# Minibinder variants against the prolyl-tRNA editing enzyme YbaK/EbsC

The target is the prolyl-tRNA editing enzyme YbaK/EbsC (Cys-tRNA(Pro) deacylase) from Actinomycetes.

Target sequence: MTDAAETSQSAPAETRRAASDAAARGLTVEFVVRDGTGRPTNADFGGAQIVKSVVVQRGDSFVFVLTPLDGQFSWAKLRAHLGVNRLSLPDADAAYAATGYKRGTITPLGSSTAWPVIVDEGLRGQTVVVGAGSPGIGALVDADALVEAYGADTVQLTGAQTE

Starting binder sequence: SIKEYRERVLDELDSVRADHEAREGFPSEEQLQRLISVLRLLERAAAESGDDPEFKEHAEEIIEHARKLVEKIKREIEEAARAAQ

Backbone model:
């Protein structure tokens, strides 16, 4: 595990913003350096579920959508939840303007605007790794605490239906 | 319905794009083949959509961006393969 003091002193500015936001919200987070190269897997973070954070554009506003990394949220369910007919993926410049983060590093933690957060129900009840604003650095966090800290909606966005 | 099919194809392309963007810089052959497959479906849907010119115009814009993305991912895979020598 990475020493929190090392993370706060030597961390990139973007990860320091994520840390500051988490602290301001009372969210306990452990920042860790990824143990691995190539395509990320949960094993790179001790088996914790990696979260995919997608920023989605609705007109002049945005929403963070958090799913398991290998999950694929339903655009139809997302539109229905938000009550809209159309959503889009922003290009890199728009995503950066909206969040302060480059592609591949996007996270609600420390976003320049506190856009609403929607969390896939499959993430609840476990420790997850969310982005920390910088390549190769993850933020270990309890998913339920994350939901509470961001006032996030929890929605079943991935998978069809089981019950 | 044909409108529901067209929307599903656009949604699937956006899902593939979002997955690639979440993993920027870590290309895979599986992601490339998925993108190509969905792009071909959208190309066919656009070609068959003379009855819906708004869909056709929108789809053609997305197709152009997706073709560029295919070429970008091919280059990333080639670069990763050379770096692994």
């Amino acid at each position: 595990m990475t020493d929190a003091a090392e993370t706060s002193q030597s961390a990139p500015a973007e990860t320091r913003r994520a840390a500051s936001d988490a602290a301001a919200r009372g969210l306990t987070v452990e920042f860790v350096v990824r143990d691995g190269t190539g395509r990320p897997t949960n094993a790179d973070f001790g088996g914790a579920q990696i979260v995919k954070s997608v920023v989605v554009q609705r007109g002049d506003s945005f929403v963070f959508v958090l799913t398991p990394l290998d999950g694929q949220f339903s655009w139809a369910k997302l539109r229905a939840h938000l009550g809209v007919n159309r959503l889009s993926l922003p290009d890199a410049d728009a995503a950066y303007a909206a969040t302060g983060y480059k592609r591949g590093t996007i996270t609600p933690l420390g976003s320049s605007t506190a856009w609403p957060v929607i969390v896939d129900e499959g993430l609840r009840g476990q420790t997850v790794v969310v982005g920390a604003g910088s390549p190769g650095i993850g933020a270990l966090v309890d998913a339920d605490a994350l939901v509470e800290a961001y006032g996030a909606d929890t929605v079943q966005l991935t998978g069809a239906q089981t019950e | 319905s044909i409108k529901e099919y067209r929307e599903r194809v656009l949604d699937e392309l956006d899902s593939v794009r979002a997955d690639h963007e979440a993993r920027e810089g870590f290309p895979s052959e599986e992601q490339l083949q998925r993108l190509i497959s969905v792009l071909r479906l959208l190309e066919r849907a656009a070609a068959e959509s003379g009855d819906d010119p708004e869909f056709k115009e929108h789809a053609e814009e997305i197709i152009e961006h997706a073709r560029k993305l295919v070429e970008k991912i091919k280059r990333e895979i080639e670069e990763a393969a050379r770096a692994a020598q």

Every structure and every effect on binding described here is a computed prediction, not a measurement.

1. Is predicted binding impaired by D14->G/F26->L? Yes, severely. In the starting binder, D14 on helix 1 rests against target W75 and L89, while loop residue F26 lies along target G38, R39 and P40. The variant cannot be placed reliably on the target. Glycine may destabilize the helix and leucine may cover less surface, but their effects cannot be separated.

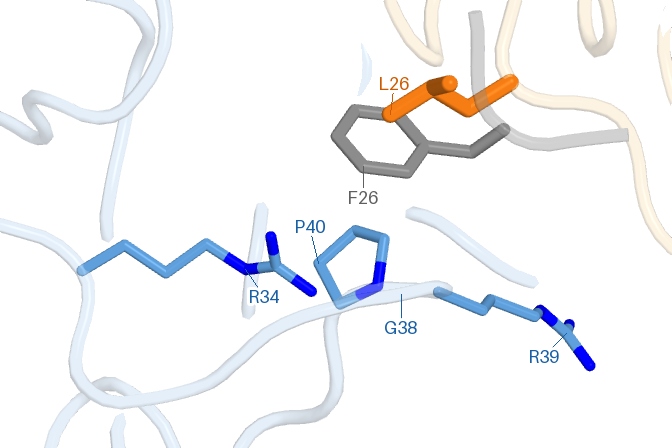
F26->L is shown with the old side chain gray, the new one orange, and target R34, G38, R39 and P40 blue. These views use one predicted model apiece and draw its polar contacts as dashes; the text follows the consensus of the predictions, so the two can differ.

2. Relative to the working design, still the starting sequence, would F26->I/H58->E be expected to raise or lower binding? Lower it sharply, most likely. Binder I26 still touches target G38 and R39 but loses P40 and the backbone hydrogen bond to R39. Binder position 58 has no lasting contact either way, so the missing ring is the likelier cause, though it is not isolated.

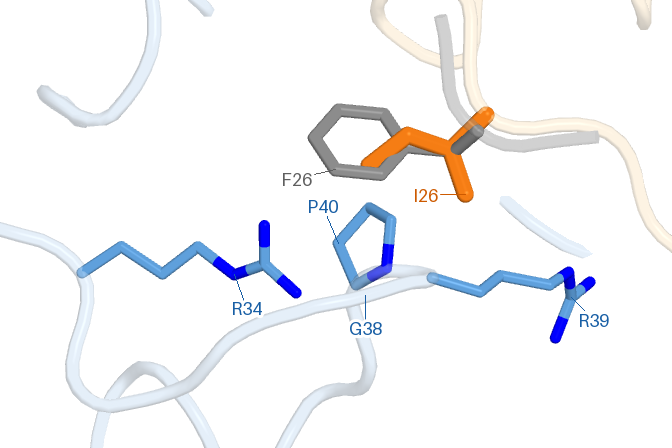
F26->I is shown beside target R34, G38, R39 and P40.

3. Where does the D11->Y/R34->T variant land relative to the working design? Far below it, by prediction. Binder D11 normally lies against target W75 and forms a salt bridge with R79, while binder R34 hydrogen-bonds to target Q72. No dependable pose emerges, so blaming the loss of these polar links is only an inference.

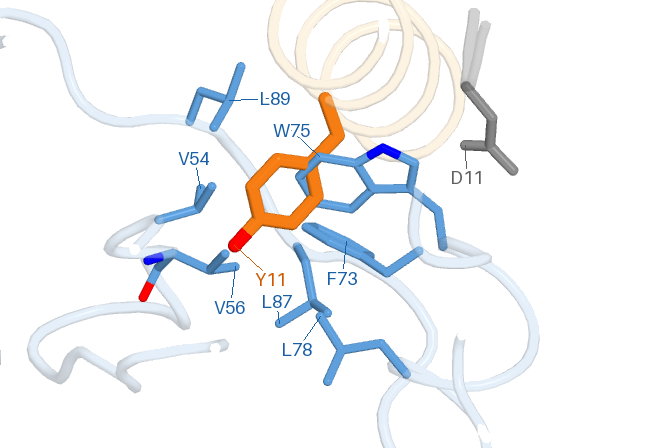
D11->Y is overlaid on the earlier pose, near target F73, W75, L78 and L89.

4. Is modelled binding impaired by D11->K/E24->L? Yes, heavily. Binder E24 only grazes target R103 and G104, whereas lysine at binder position 11 reverses the charge that pairs with target R79. Repulsion is plausible, but the variant's placement is too uncertain to show it.

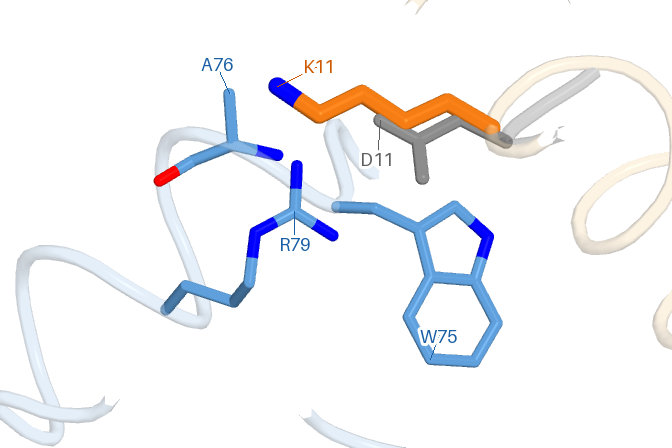
D11->K is overlaid on the earlier pose, near target W75, A76 and R79.

5. Would R23->M be expected to raise or lower binding? Raise it, most likely. Binder R23, in the loop, forms a salt bridge with target D70 and a hydrogen bond to the L69 backbone, but sits close to the target's positively charged R39. Methionine gives up those bonds and nestles against target R39, P40 and L69, so relief from repulsion probably outweighs the loss. Binder E24 also gains contact with target R103, while binder Q31 loses its hydrogen bond to target R39. This variant becomes the working design.

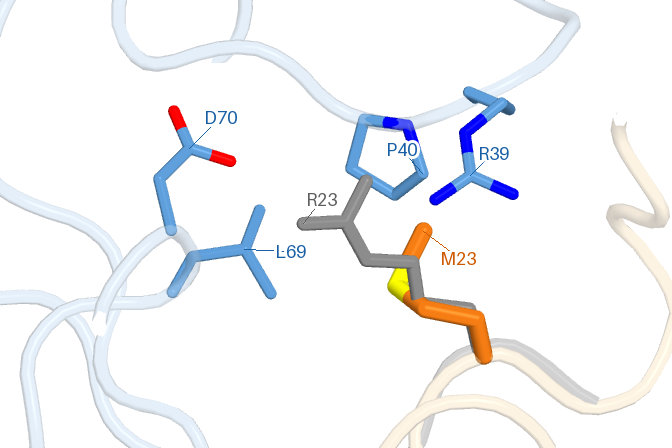
R23->M is shown among target R39, P40, L69 and D70.

6. Where does D14->S/S28->T land relative to the working design? About on par in the predictions. Binder S14 touches target W75 as aspartate does, and T28 in the binder's loop keeps serine's contact with target R39. The charge at position 14 appears dispensable here. Neither replacement is kept.

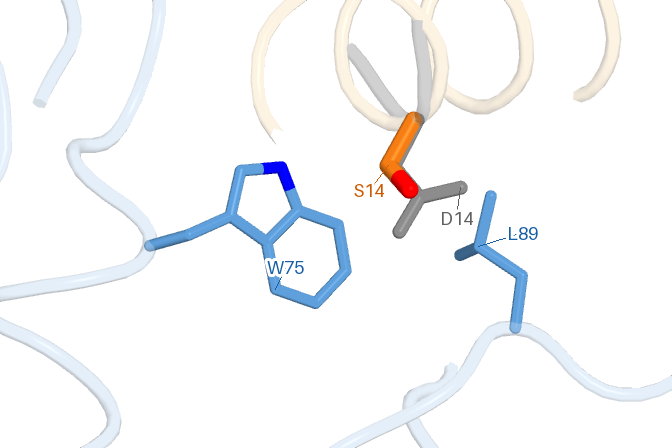
D14->S is shown beside target W75 and L89.

7. Is computed binding impaired by M23->Y/S28->W? Yes, greatly. Both binder positions lose touch with target R39, although Y23 still reaches target P40 and L69. The pose shifts, bringing binder P27 against target R39, while binder F26 loses target G38, P40 and its backbone hydrogen bond to R39. Two added rings may be more than this loop can accommodate.

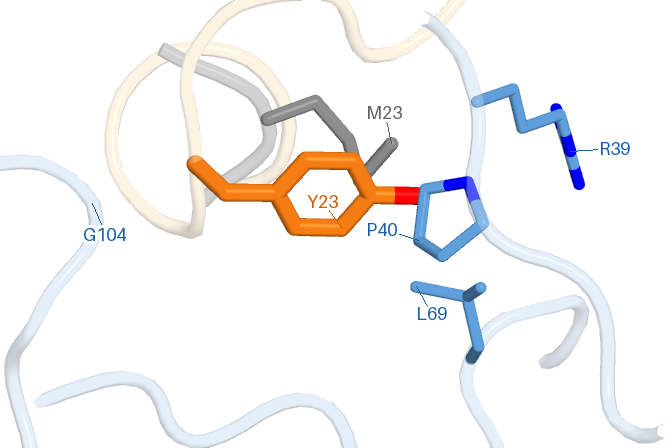
M23->Y is shown with target R39, P40, L69 and G104.

8. Would S15->A/R34->L be expected to raise or lower binding? Lower it substantially, most likely. Binder A15 still touches target Q72 but lacks the hydroxyl that bonds to W75. Binder L34 loses arginine's hydrogen bond to target Q72. Binder D11 and E12 also lose hydrogen bonds to target W75 and Q72, respectively, suggesting an interdependent polar network.

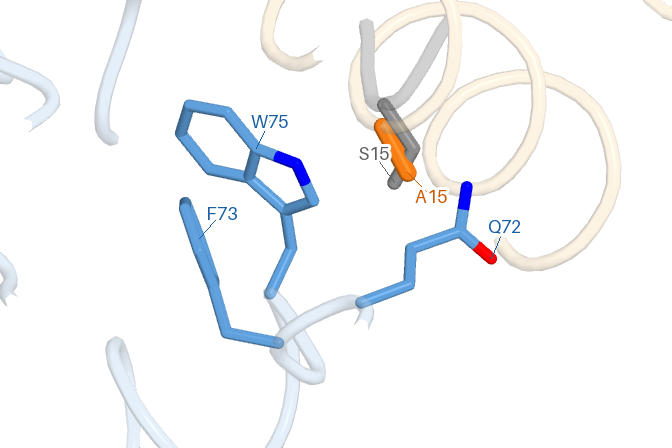
S15->A is shown beside target Q72, F73 and W75.

9. Where does F26->E land relative to the working design? Below it, as modelled. Binder E26 retains target G38 but loses R39 and P40, and binder S28 also parts from target R39. No salt bridge forms with that arginine, so a broad ring seems to suit this patch better than an opposite charge.

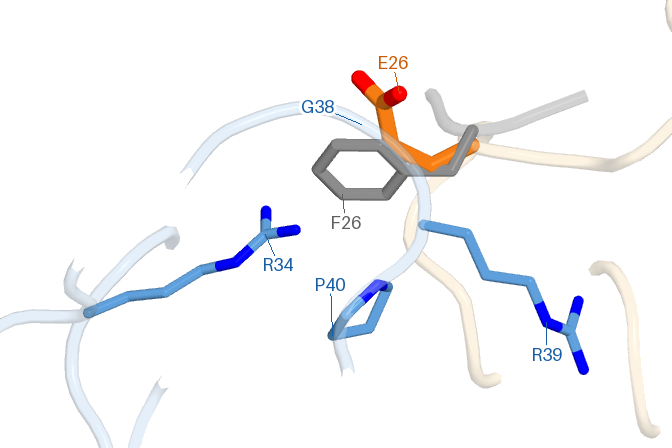
F26->E is shown with target R34, G38, R39 and P40.

10. Is predicted binding impaired by H20->Y/E21->Q? Not at all; it's enhanced. Near the end of binder helix 1, H20 has no stable partner, whereas Y20 leans on target R103 and hydrogen-bonds to it through both side chain and backbone. Binder Q21 trades glutamate's salt bridge with target R103 for contacts with V54 and I106 and a hydrogen bond to the V55 backbone, keeping its backbone bond to G104. As the pose shifts, binder E7 switches from target R79 to R86, binder M23 from target R39 to R103, and binder E24 pairs with target R34. A neutral amide may suit the nonpolar patch, but neither replacement earns the credit alone. Both enter the working design.

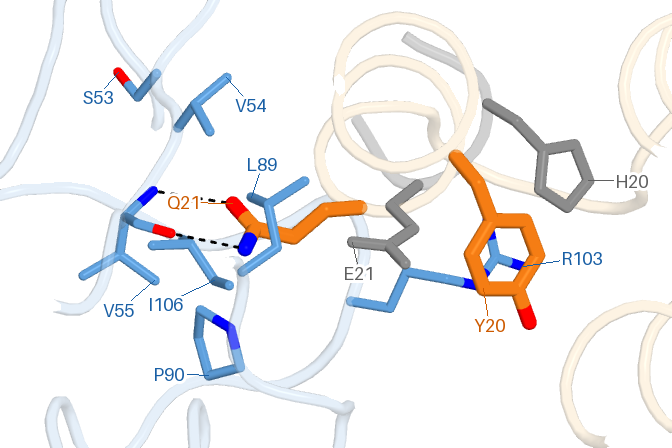
H20->Y/E21->Q is shown with target V54, V55, R103 and I106.

11. Would D11->W be expected to raise or lower binding? Lower it by a wide margin, most likely. Binder W11 abandons target W75 and the R79 salt bridge for Q72 and the F73 backbone. Binder E7, D14 and S15 also lose contacts. Like the variants carrying tyrosine or lysine here, this suggests that a small acid anchors the helix.

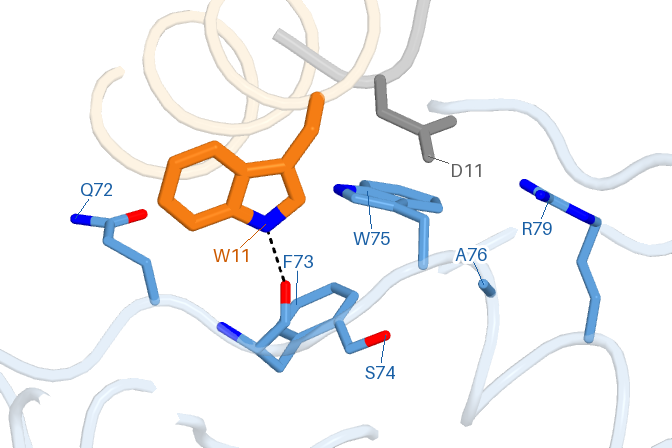
D11->W is shown near target Q72, F73, W75 and R79.

12. Where does E7->M land relative to the working design? Roughly level, by prediction. Binder M7 only brushes target R79, and the salt bridges from binder E7 and E54 to target R86 disappear. These pairs apparently add little, perhaps because water competes for them. The replacement is not kept.

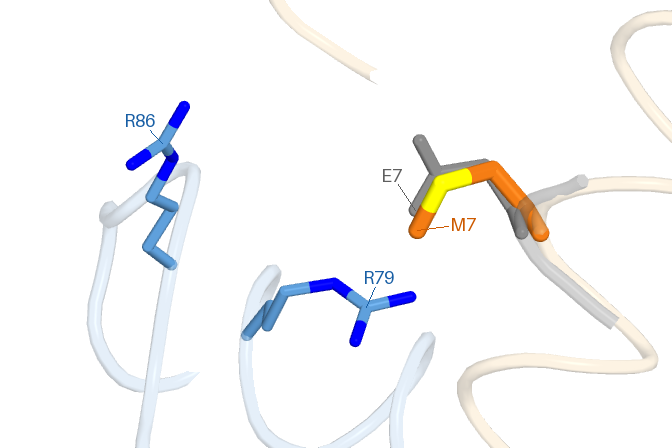
E7->M is shown with target R79 and R86.

13. Is modelled binding impaired by S15->L? Yes, it's weakened. Binder L15 touches target Q72 and W75 but cannot make serine's hydrogen bond to W75. Since the smaller alanine also appears in a poorer variant, the missing hydroxyl is a likelier explanation than bulk alone.

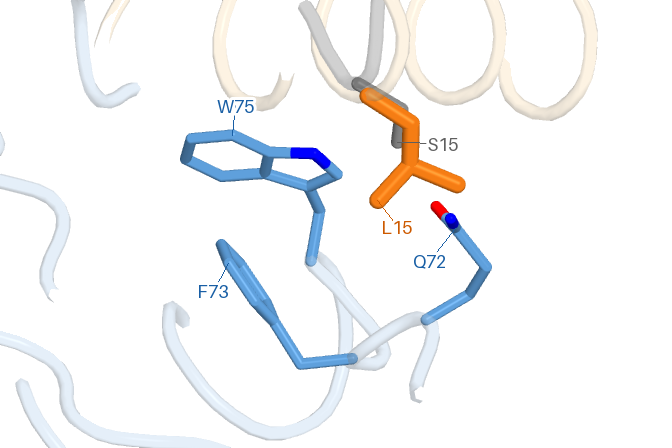
S15->L is shown beside target Q72, F73 and W75.

14. Would E24->F/F55->V be expected to raise or lower binding? Lower it steeply, most likely. Binder E24 pairs with target R34, touches G104 and P135, and hydrogen-bonds to the G136 backbone. F24 instead meets target P40, F45 and I50, in a shifted pose that costs binder E7, D14 and M23 contacts. Binder F55 only skims target R86, and V55 has no regular partner. Losing the glutamate probably matters, though valine could also disturb the binder's fold.

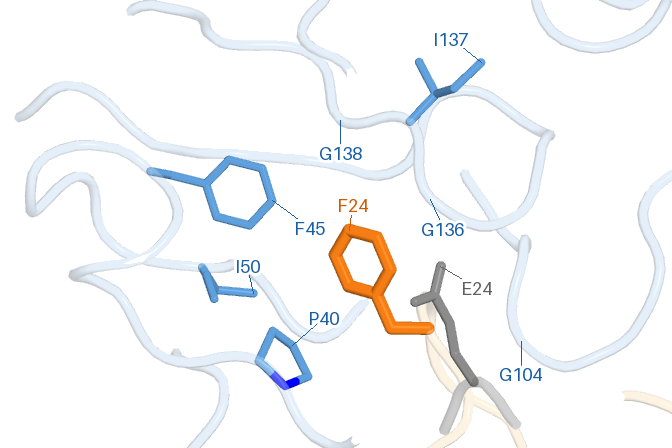
E24->F is shown with target P40, F45, I50, G104 and G136.

15. Where does Y20->H/M23->R land relative to the working design? Far below it, as computed. Binder H20 loses tyrosine's hold on target R103, and binder R23 regains target L69 and D70 but again approaches the like charge of R39. The pose shifts, drawing binder Q21 from target V54 to R103. Glutamine's fit thus seems to depend on one or both of these neighbors.

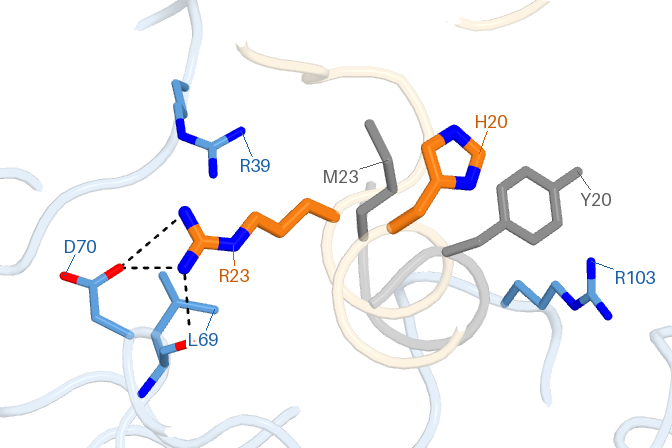
Y20->H/M23->R is shown with target R39, L69, D70 and R103.

The best design overall is variant 10, which carries H20->Y/E21->Q/R23->M and is predicted to bind far better than the start.

Final binder sequence: SIKEYRERVLDELDSVRADYQAMEGFPSEEQLQRLISVLRLLERAAAESGDDPEFKEHAEEIIEHARKLVEKIKREIEEAARAAQ

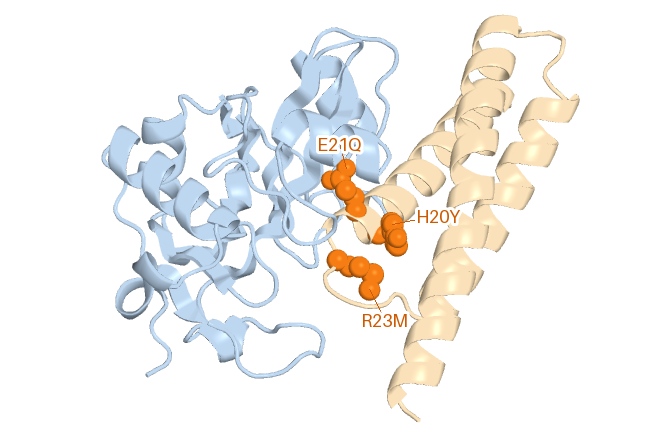
The final complex is shown with the target pale blue, the binder pale orange, and side chains that differ from the start as orange spheres.

The predictions favor an interface carried by binder helix 1 and the following loop. Along the helix, they prefer a small acid at position 11 for target R79 and W75, and a small hydroxyl at 15 for target W75. Tyrosine at 20 and glutamine at 21 are favored as a pair, engaging target R103 and the V54, V55 and I106 patch. In the loop, they favor neutral, flexible methionine at 23 and probably an acid at 24 for target R34. Phenylalanine is preferred at 26, though that evidence comes from before the pose shift in variant 10.

Binder position 7 tolerates methionine, and 14 and 28 tolerate small polar residues in the earlier pose. The predictions argue against bulky or positive residues at 11, nonpolar ones at 15, a positive charge at 23 beside target R39, and large rings at 23 and 28 together.